Binder design against a Staygreen protein domain-containing protein from Staphylococcaceae

Target sequence: MGLDMYIYLEDKETKEVIEYSYYRKFNALQGYFVKQYELENCGKVQLTYEMINDIYLMLNEIRHNPEKAHLLMPTFPGPFFGSYKYDQIYHAYVHQAAGDFYHAKFLDYEKYNLYFSSDW

Starting minibinder: NAELIAAADRAIAELQRLSEAGDLRGQYEVFNRVVTYFIDELAESPLRDSDDFLDFIFDLMDRVRFPMHRLIFGAEDESEEEYLRPFYQ

Backbone model:
Amino acid sequence: MGLDMYIYLEDKETKEVIEYSYYRKFNALQGYFVKQYELENCGKVQLTYEMINDIYLMLNEIRHNPEKAHLLMPTFPGPFFGSYKYDQIYHAYVHQAAGDFYHAKFLDYEKYNLYFSSDW
Amino acid sequence: NAELIAAADRAIAELQRLSEAGDLRGQYEVFNRVVTYFIDELAESPLRDSDDFLDFIFDLMDRVRFPMHRLIFGAEDESEEEYLRPFYQ
Repeated sequence: MGLDMYIYLEDKETKEVIEYSYYRKFNALQGYFVKQYELENCGKVQLTYEMINDIYLMLNEIRHNPEKAHLLMPTFPGPFFGSYKYDQIYHAYVHQAAGDFYHAKFLDYEKYNLYFSSDW
Repeated sequence: NAELIAAADRAIAELQRLSEAGDLRGQYEVFNRVVTYFIDELAESPLRDSDDFLDFIFDLMDRVRFPMHRLIFGAEDESEEEYLRPFYQ
């Protein structure tokens, strides 16, 4: 029970789906998508290069300035969404996501669509 | 406890089966679930703020997860060092 979060590639021709990333109860990132892109439960948001770059820069700034976490990507309350502290777990997910979004900038967007989705 | 050990044994067996089948994407998906399981257990534990345990999670990401991610999604000529550069420089 709780928040599951996915980034996936969809091959534009075959419609094959490939898991790019998975997070669980990283509620701050969920909150970002709700606030910025109006993500709904069981919904999805297609990621553009500009969105990926913006998110990477935000995550990377938090990596280098952890005291700014509450300003840049505040935690987001929800049912079984995990901890709302800016602690070691929060920063573990920031580390993972920063790498995932950095490398997403270099994916072949002529072949693939990239999506963020979540459910709870 | 016996349930946790059994769950770990099943995950190891599945990773071995997927490795023998050459299913790198399957291994990656199983590994992603293993990492998040440890994070969930930590979140419910007094070890939540332990630097040693969280350093272990960082090492798993950098030494196992991201190298697997590179093999699936990285460019053919991209070295492991280049792929991890954002975290070490």

All structures here are models, and every gain, loss or preservation of binding is computed rather than measured.

1. R65N replaces an arginine in binder helix 3 that lies against target Q96 and forms a salt bridge with target D100. Relative to the starting design, the first parent sequence, the mutant is predicted to weaken binding greatly. Asparagine still touches Q96, but it is short and neutral, and losing the salt bridge probably matters. Binder R25 also lets go of target E16 and I18.

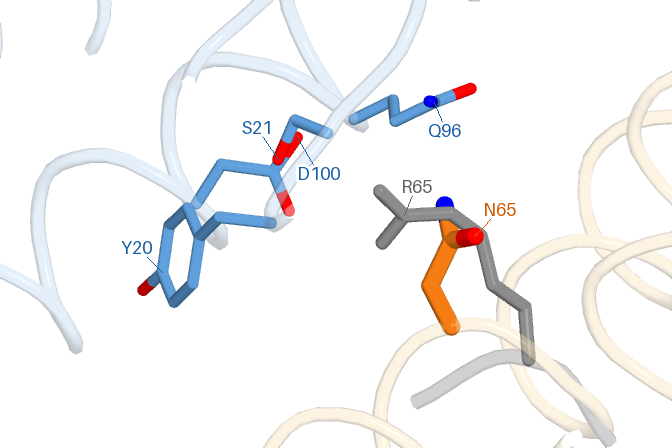
R65N near target Y20, S21, Q96 and D100, with the old side chain gray, the new one orange and target residues blue. The close-ups each come from a single predicted structure, whose polar contacts are dashed; the text follows the consensus of the predictions, so the two can differ.

2. R48Y/D49S alters a binder loop. R48 forms a salt bridge with target D87 and contacts target S83 and I89, while binder D49 sits near the like charge of D87. Together the replacements are predicted to improve binding, and this mutant becomes the parent sequence. Neither new residue holds a steady target contact. Relief of repulsion from D87 may help, but the two effects cannot be separated.

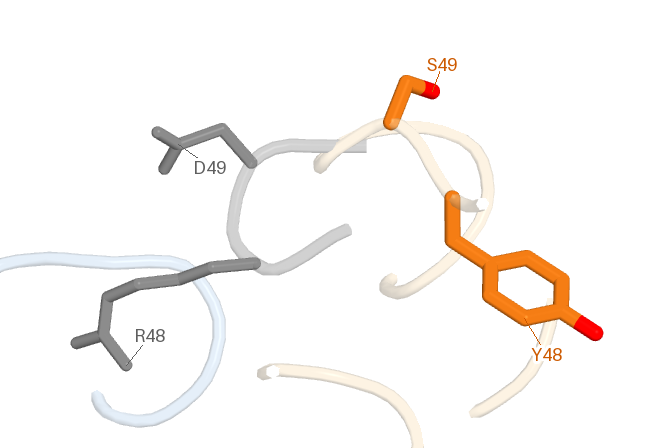
R48Y/D49S, with the old binder laid onto the new pose and no target residue close enough to draw.

3. E78A/F87M changes binder loop residues: E78 grazes target H103, and F87 rests against target R63, H95 and G99. The pair is predicted to impair binding and is dropped. A78 has no steady partner, while M87 keeps R63 and G99 and exchanges H95 for target A98. Flexible methionine may fill this space less well than a flat ring, though either replacement could be responsible.

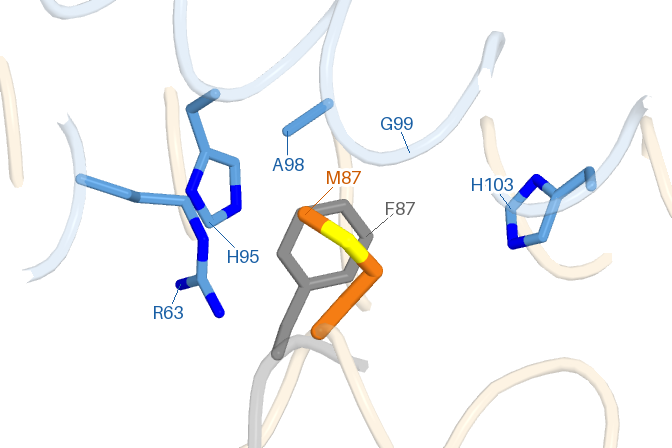
F87M near target R63, H95, A98, G99 and H103.

4. F66Y/E78W adds a hydroxyl to F66, which lies against target Q96 and G99 from binder helix 3, and enlarges binder E78 beside target H103. Predicted binding weakens sharply, so the parent sequence stays. Y66 exchanges Q96 for H103, W78 reaches target F106, and binder helix 2 loses contacts with target E19 and Y93. New aromatic contacts apparently need not pay for the rearrangement that accompanies them.

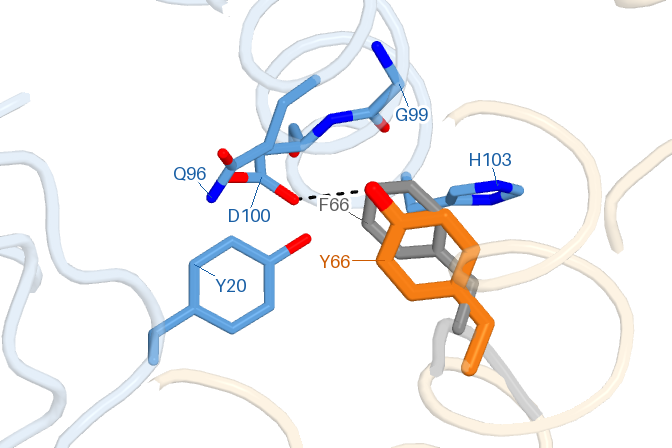
F66Y near target Y20, Q96, G99, D100 and H103, with the old binder laid onto the new pose.

5. I39V/F73Y affects two hydrophobic contacts. I39, in binder helix 2, meets target I89, A92 and Y93, and F73, in helix 3, meets target L9, I18 and Y20. This mutant is predicted to impair binding severely and is set aside. V39 keeps Y93 but otherwise turns to target R24 and K25, while Y73 loses I18 and hydrogen-bonds to the backbone of target E19. Poorer nonpolar packing at either site could explain the result.

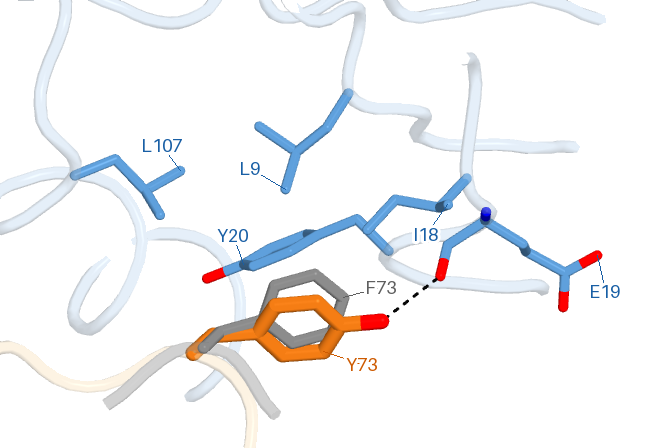
F73Y near target L9, I18, E19, Y20 and L107.

6. V30T/F58Y introduces hydroxyls at V30 in binder helix 2, which has no steady target contact, and at F58 in helix 3, which leans on target H95. A large loss of binding is predicted, and neither replacement is kept. T30 remains out of contact and Y58 still meets H95, so the contacts leave the loss unexplained.

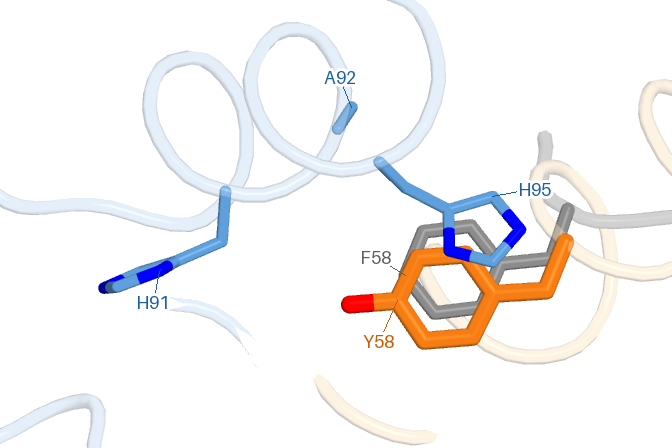
F58Y near target H91, A92 and H95.

7. F58Q exchanges the binder ring beside target H95 for a polar amide. It is predicted to weaken binding, leaving the parent sequence in place. Q58 hydrogen-bonds to H95, but the ring's packing is gone, as is the salt bridge from binder R25 to target E16. In this pose, the new bond seems insufficient compensation.

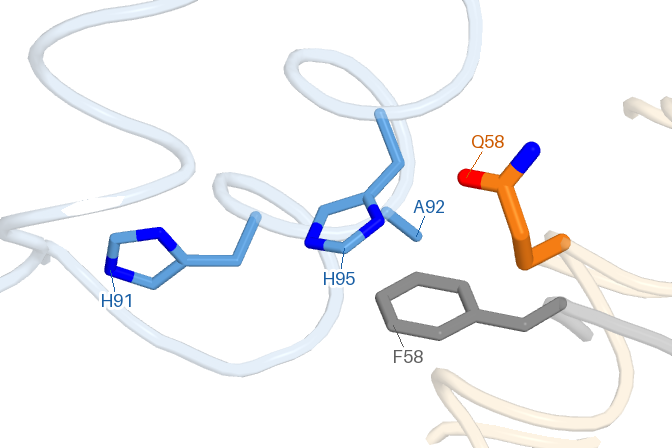
F58Q near target H91, A92 and H95.

8. R33F/F58L replaces R33 in binder helix 2, which forms a salt bridge with target E19 and touches target Y22, along with binder F58 beside target H95. The mutant is predicted to impair binding heavily and is discarded. The pose shifts, and F33 finds no steady partner, while L58 retains H95. Losing the charge pair is a plausible cause, although the leucine may contribute.

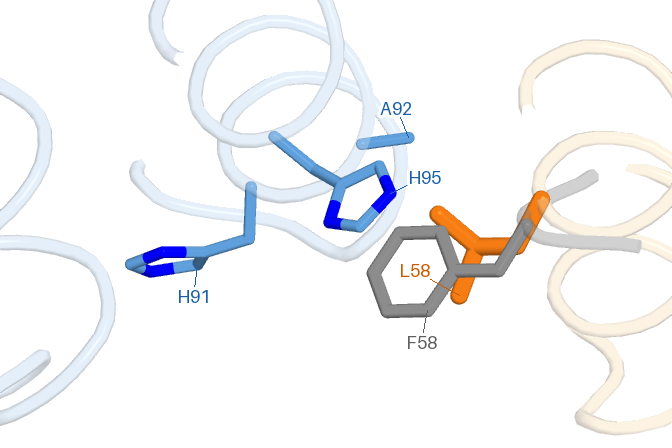
F58L near target H91, A92 and H95.

9. F31R puts a positive charge in binder helix 2, where the phenylalanine has no steady target contact. The replacement is predicted to strengthen binding and joins R48Y/D49S in the parent sequence. The binder settles into a shifted pose, with R31 forming a salt bridge to target D100 and hydrogen bonds to target S21 and the backbone of target Y20. Arginine's reach and multiple donors probably let it link this strand to the helix carrying D100. Binder Y28 also gains a hydrogen bond to target H103.

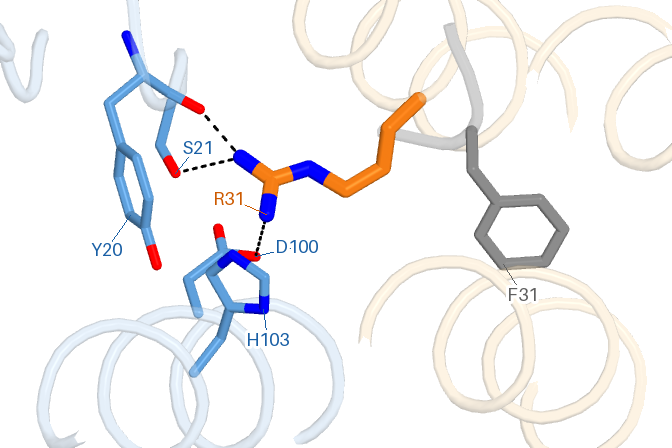
F31R near target Y20, S21, D100 and H103, with the old binder laid onto the new pose.

10. R65N/H69G shortens two side chains in binder helix 3. R65 now pairs with target D100 and hydrogen-bonds to the backbone of target Q96 and G99, while H69 hydrogen-bonds to target H103 and touches target F106. The combination is predicted to weaken binding and is not retained. N65 has no steady contact and G69 only brushes H103, so both probably lack the reach to hold this target helix.

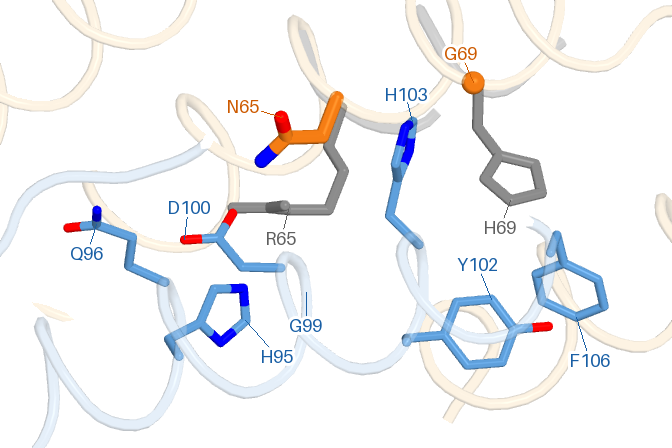
R65N/H69G near target H95, Q96, G99, D100, Y102, H103 and F106.

11. D62Q lengthens and neutralizes an aspartate in binder helix 3 that lies against target H95 and hydrogen-bonds to it. Binding is predicted to weaken substantially, and the aspartate stays. Q62 has no steady partner, the pose moves, and binder R31 loses its bond to the backbone of target Y20. A short carboxylate appears to suit this histidine and may help position the whole binder.

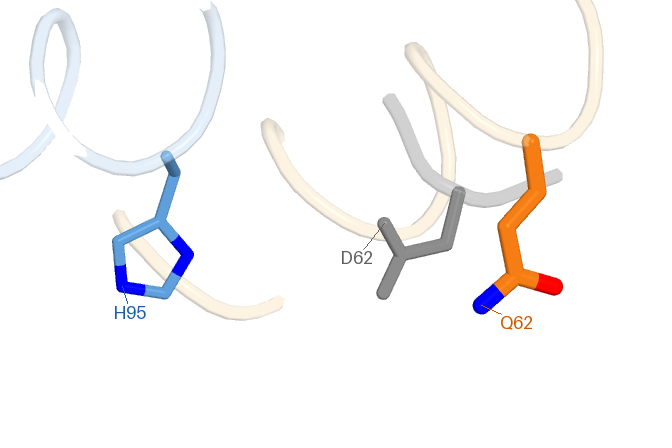
D62Q near target H95.

12. F58Q/I72V changes binder helix 3, where F58 now touches target H91 and H95 and bonds to H95 through its backbone, and I72 touches target H103. The mutant is predicted to leave binding about the same, so the parent sequence is unchanged. Q58 keeps both interactions with H95, and V72 still reaches H103. The contrast with mutant 7 suggests that the cost of glutamine depends on the pose, although I72V could be compensating.

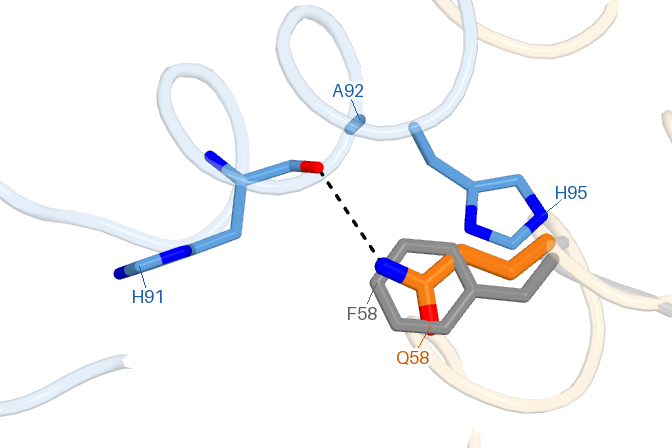
F58Q near target H91, A92 and H95.

13. H69M/E80D replaces binder H69, which bonds to target H103 and touches target F106, and the binder loop residue E80, also against F106. Little change in binding is predicted, and the mutant is not adopted. D80 falls out of contact, while M69 lies against target Y102, H103 and F106. Nonpolar contact with these rings may substitute for the histidine's hydrogen bond.

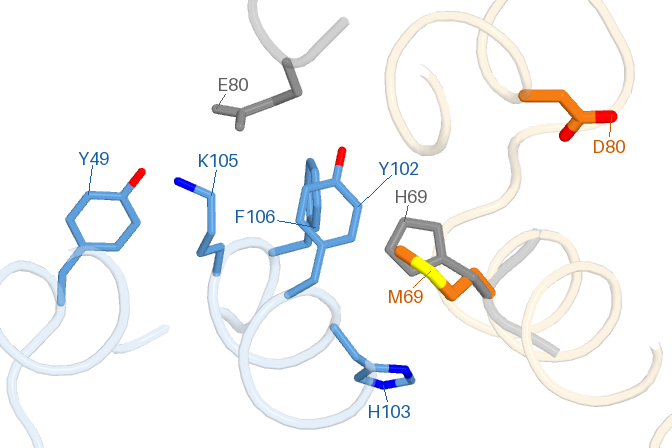
H69M/E80D near target Y49, Y102, H103, K105 and F106.

14. F58D/P86G places an acid at binder F58, beside target H91 and H95, and removes a binder loop proline that grazes target H64. This pairing is predicted to impair binding greatly and goes no further. D58 hydrogen-bonds to H95 and G86 skims target Y56 and Y102, but the pose shifts and binder R31 loses its bonds to target Y20 and S21. Either the cost of shielding a charge from water or a looser loop could be involved.

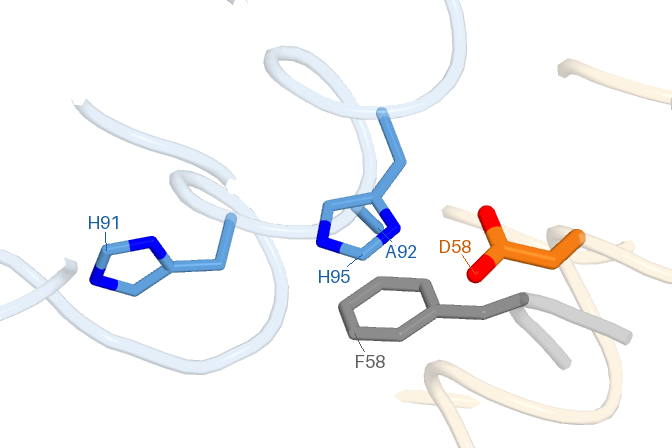
F58D near target H91, A92 and H95.

15. N32D turns an amide in binder helix 2 into an acid, at a position that hydrogen-bonds to the backbone of target E19. It is predicted to weaken binding drastically and is rejected. The model offers no reliable placement of the binder, so new contacts cannot be read. Aspartate lacks asparagine's side-chain hydrogen-bond donor and may also be repelled by E19.

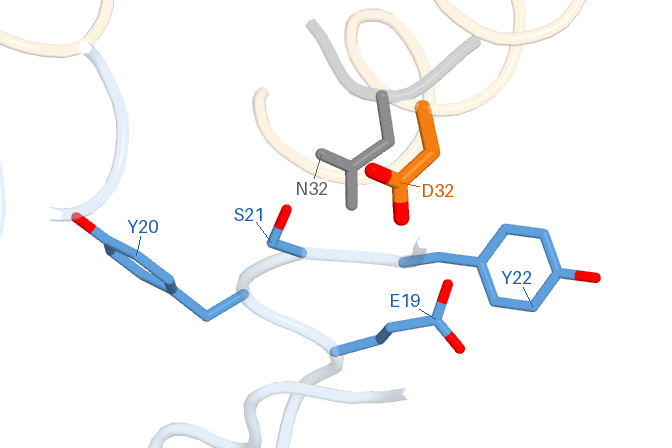
N32D near target E19, Y20, S21 and Y22.

16. H69G alone removes the binder side chain that bonds to target H103 and touches target F106. The prediction is a major weakening of binding, so histidine remains. G69 makes only glancing contact with H103, and binder Y28 loses H103 too. Given the tolerance of methionine in mutant 13, this site probably needs a space-filling side chain, and glycine may also destabilize the helix. The contacts do not explain why mutant 10, which also carries H69G, fares less badly.

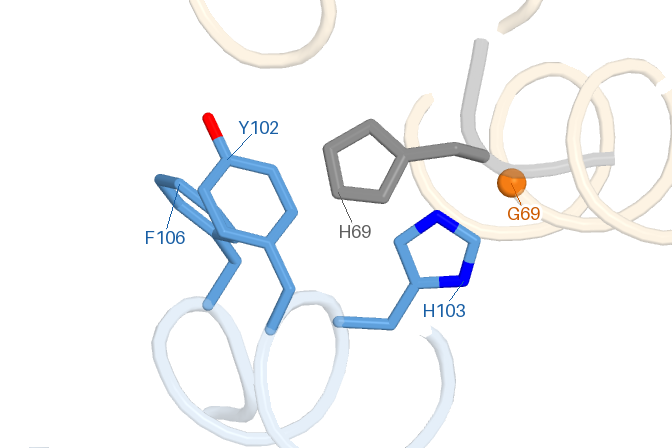
H69G near target Y102, H103 and F106.

17. Y48N shrinks the binder loop tyrosine, which in the current pose touches target I89 and bonds through its backbone to target Q88. Binding is predicted to be essentially preserved, and the parent sequence keeps Y48. N48 has no steady target contact, suggesting that the tyrosine's interactions contribute little here.

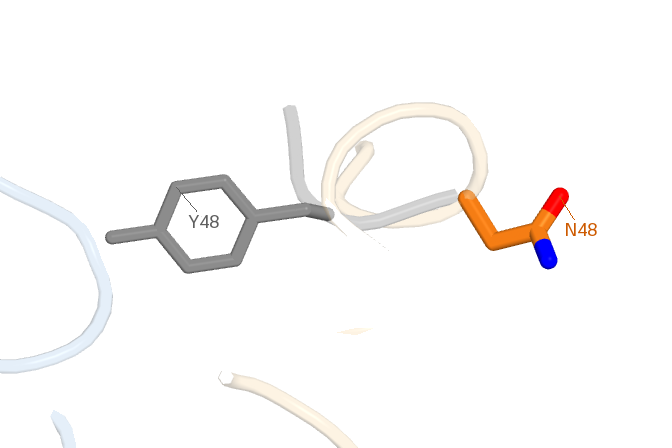
Y48N, with the old binder laid onto the new pose and no target residue close enough to draw.

18. R25F replaces an arginine in binder helix 2 that forms a salt bridge with target E16, bonds to the backbone of target V17 and lies along target I18. The replacement is predicted to impair binding profoundly and is not kept. No dependable pose emerges. Phenylalanine could supply nonpolar contact but neither the charge nor the hydrogen bond, so those probably anchor the binder on this strand.

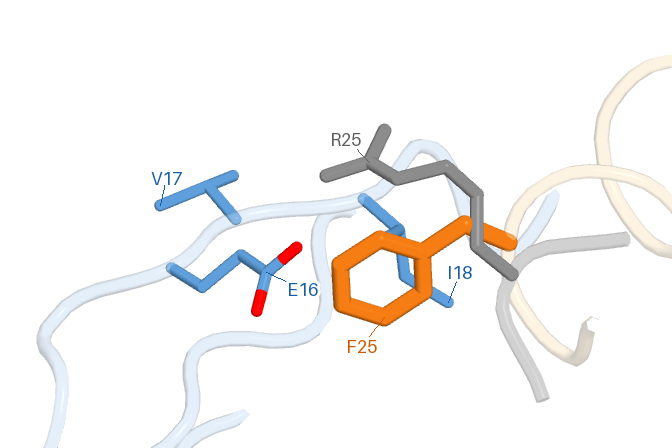
R25F near target E16, V17 and I18.

The best design overall is mutant 9, carrying F31R/R48Y/D49S. It has a confidently modelled interface and is predicted to bind far better than the starting design.

Final minibinder: NAELIAAADRAIAELQRLSEAGDLRGQYEVRNRVVTYFIDELAESPLYSSDDFLDFIFDLMDRVRFPMHRLIFGAEDESEEEYLRPFYQ

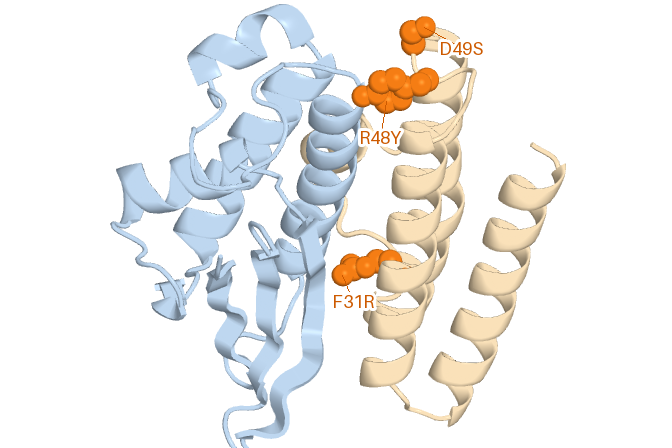
The final complex, with the target pale blue, the binder pale orange and side chains that differ from the start shown as orange spheres.

The predictions favor a binder that holds both the target strand from E16 to S21 and the target helix from Q88 to F106. Along the strand, they favor hydrogen-bond donors on binder helix 2: arginine at 25 for target E16 and V17, neutral asparagine at 32 for the target E19 backbone, and arginine at 31 to connect target Y20 and S21 with D100. Binder Y28 also spans the two surfaces, from target I18 and Y20 to H103.

Along the target helix, they favor arginine at binder 65 for D100, aspartate at binder 62 for H95, and a sizeable side chain at binder 69 for H103 and F106, either histidine or possibly methionine. Binder I39, M61 and F73 supply nonpolar contacts, though their individual contributions are untested. Phenylalanine is the safest choice at binder 58, with glutamine tolerated only in the later pose alongside I72V. Binder 48 appears permissive, and a neutral residue at 49 may avoid repulsion from target D87.

The predictions argue against removing the positive charge at binder 25 or 65, placing an acid at 32, swapping aspartate for glutamine at 62, or putting glycine at 69. An added contact is a poor guide by itself, because several mutants gain one while their predicted binding weakens.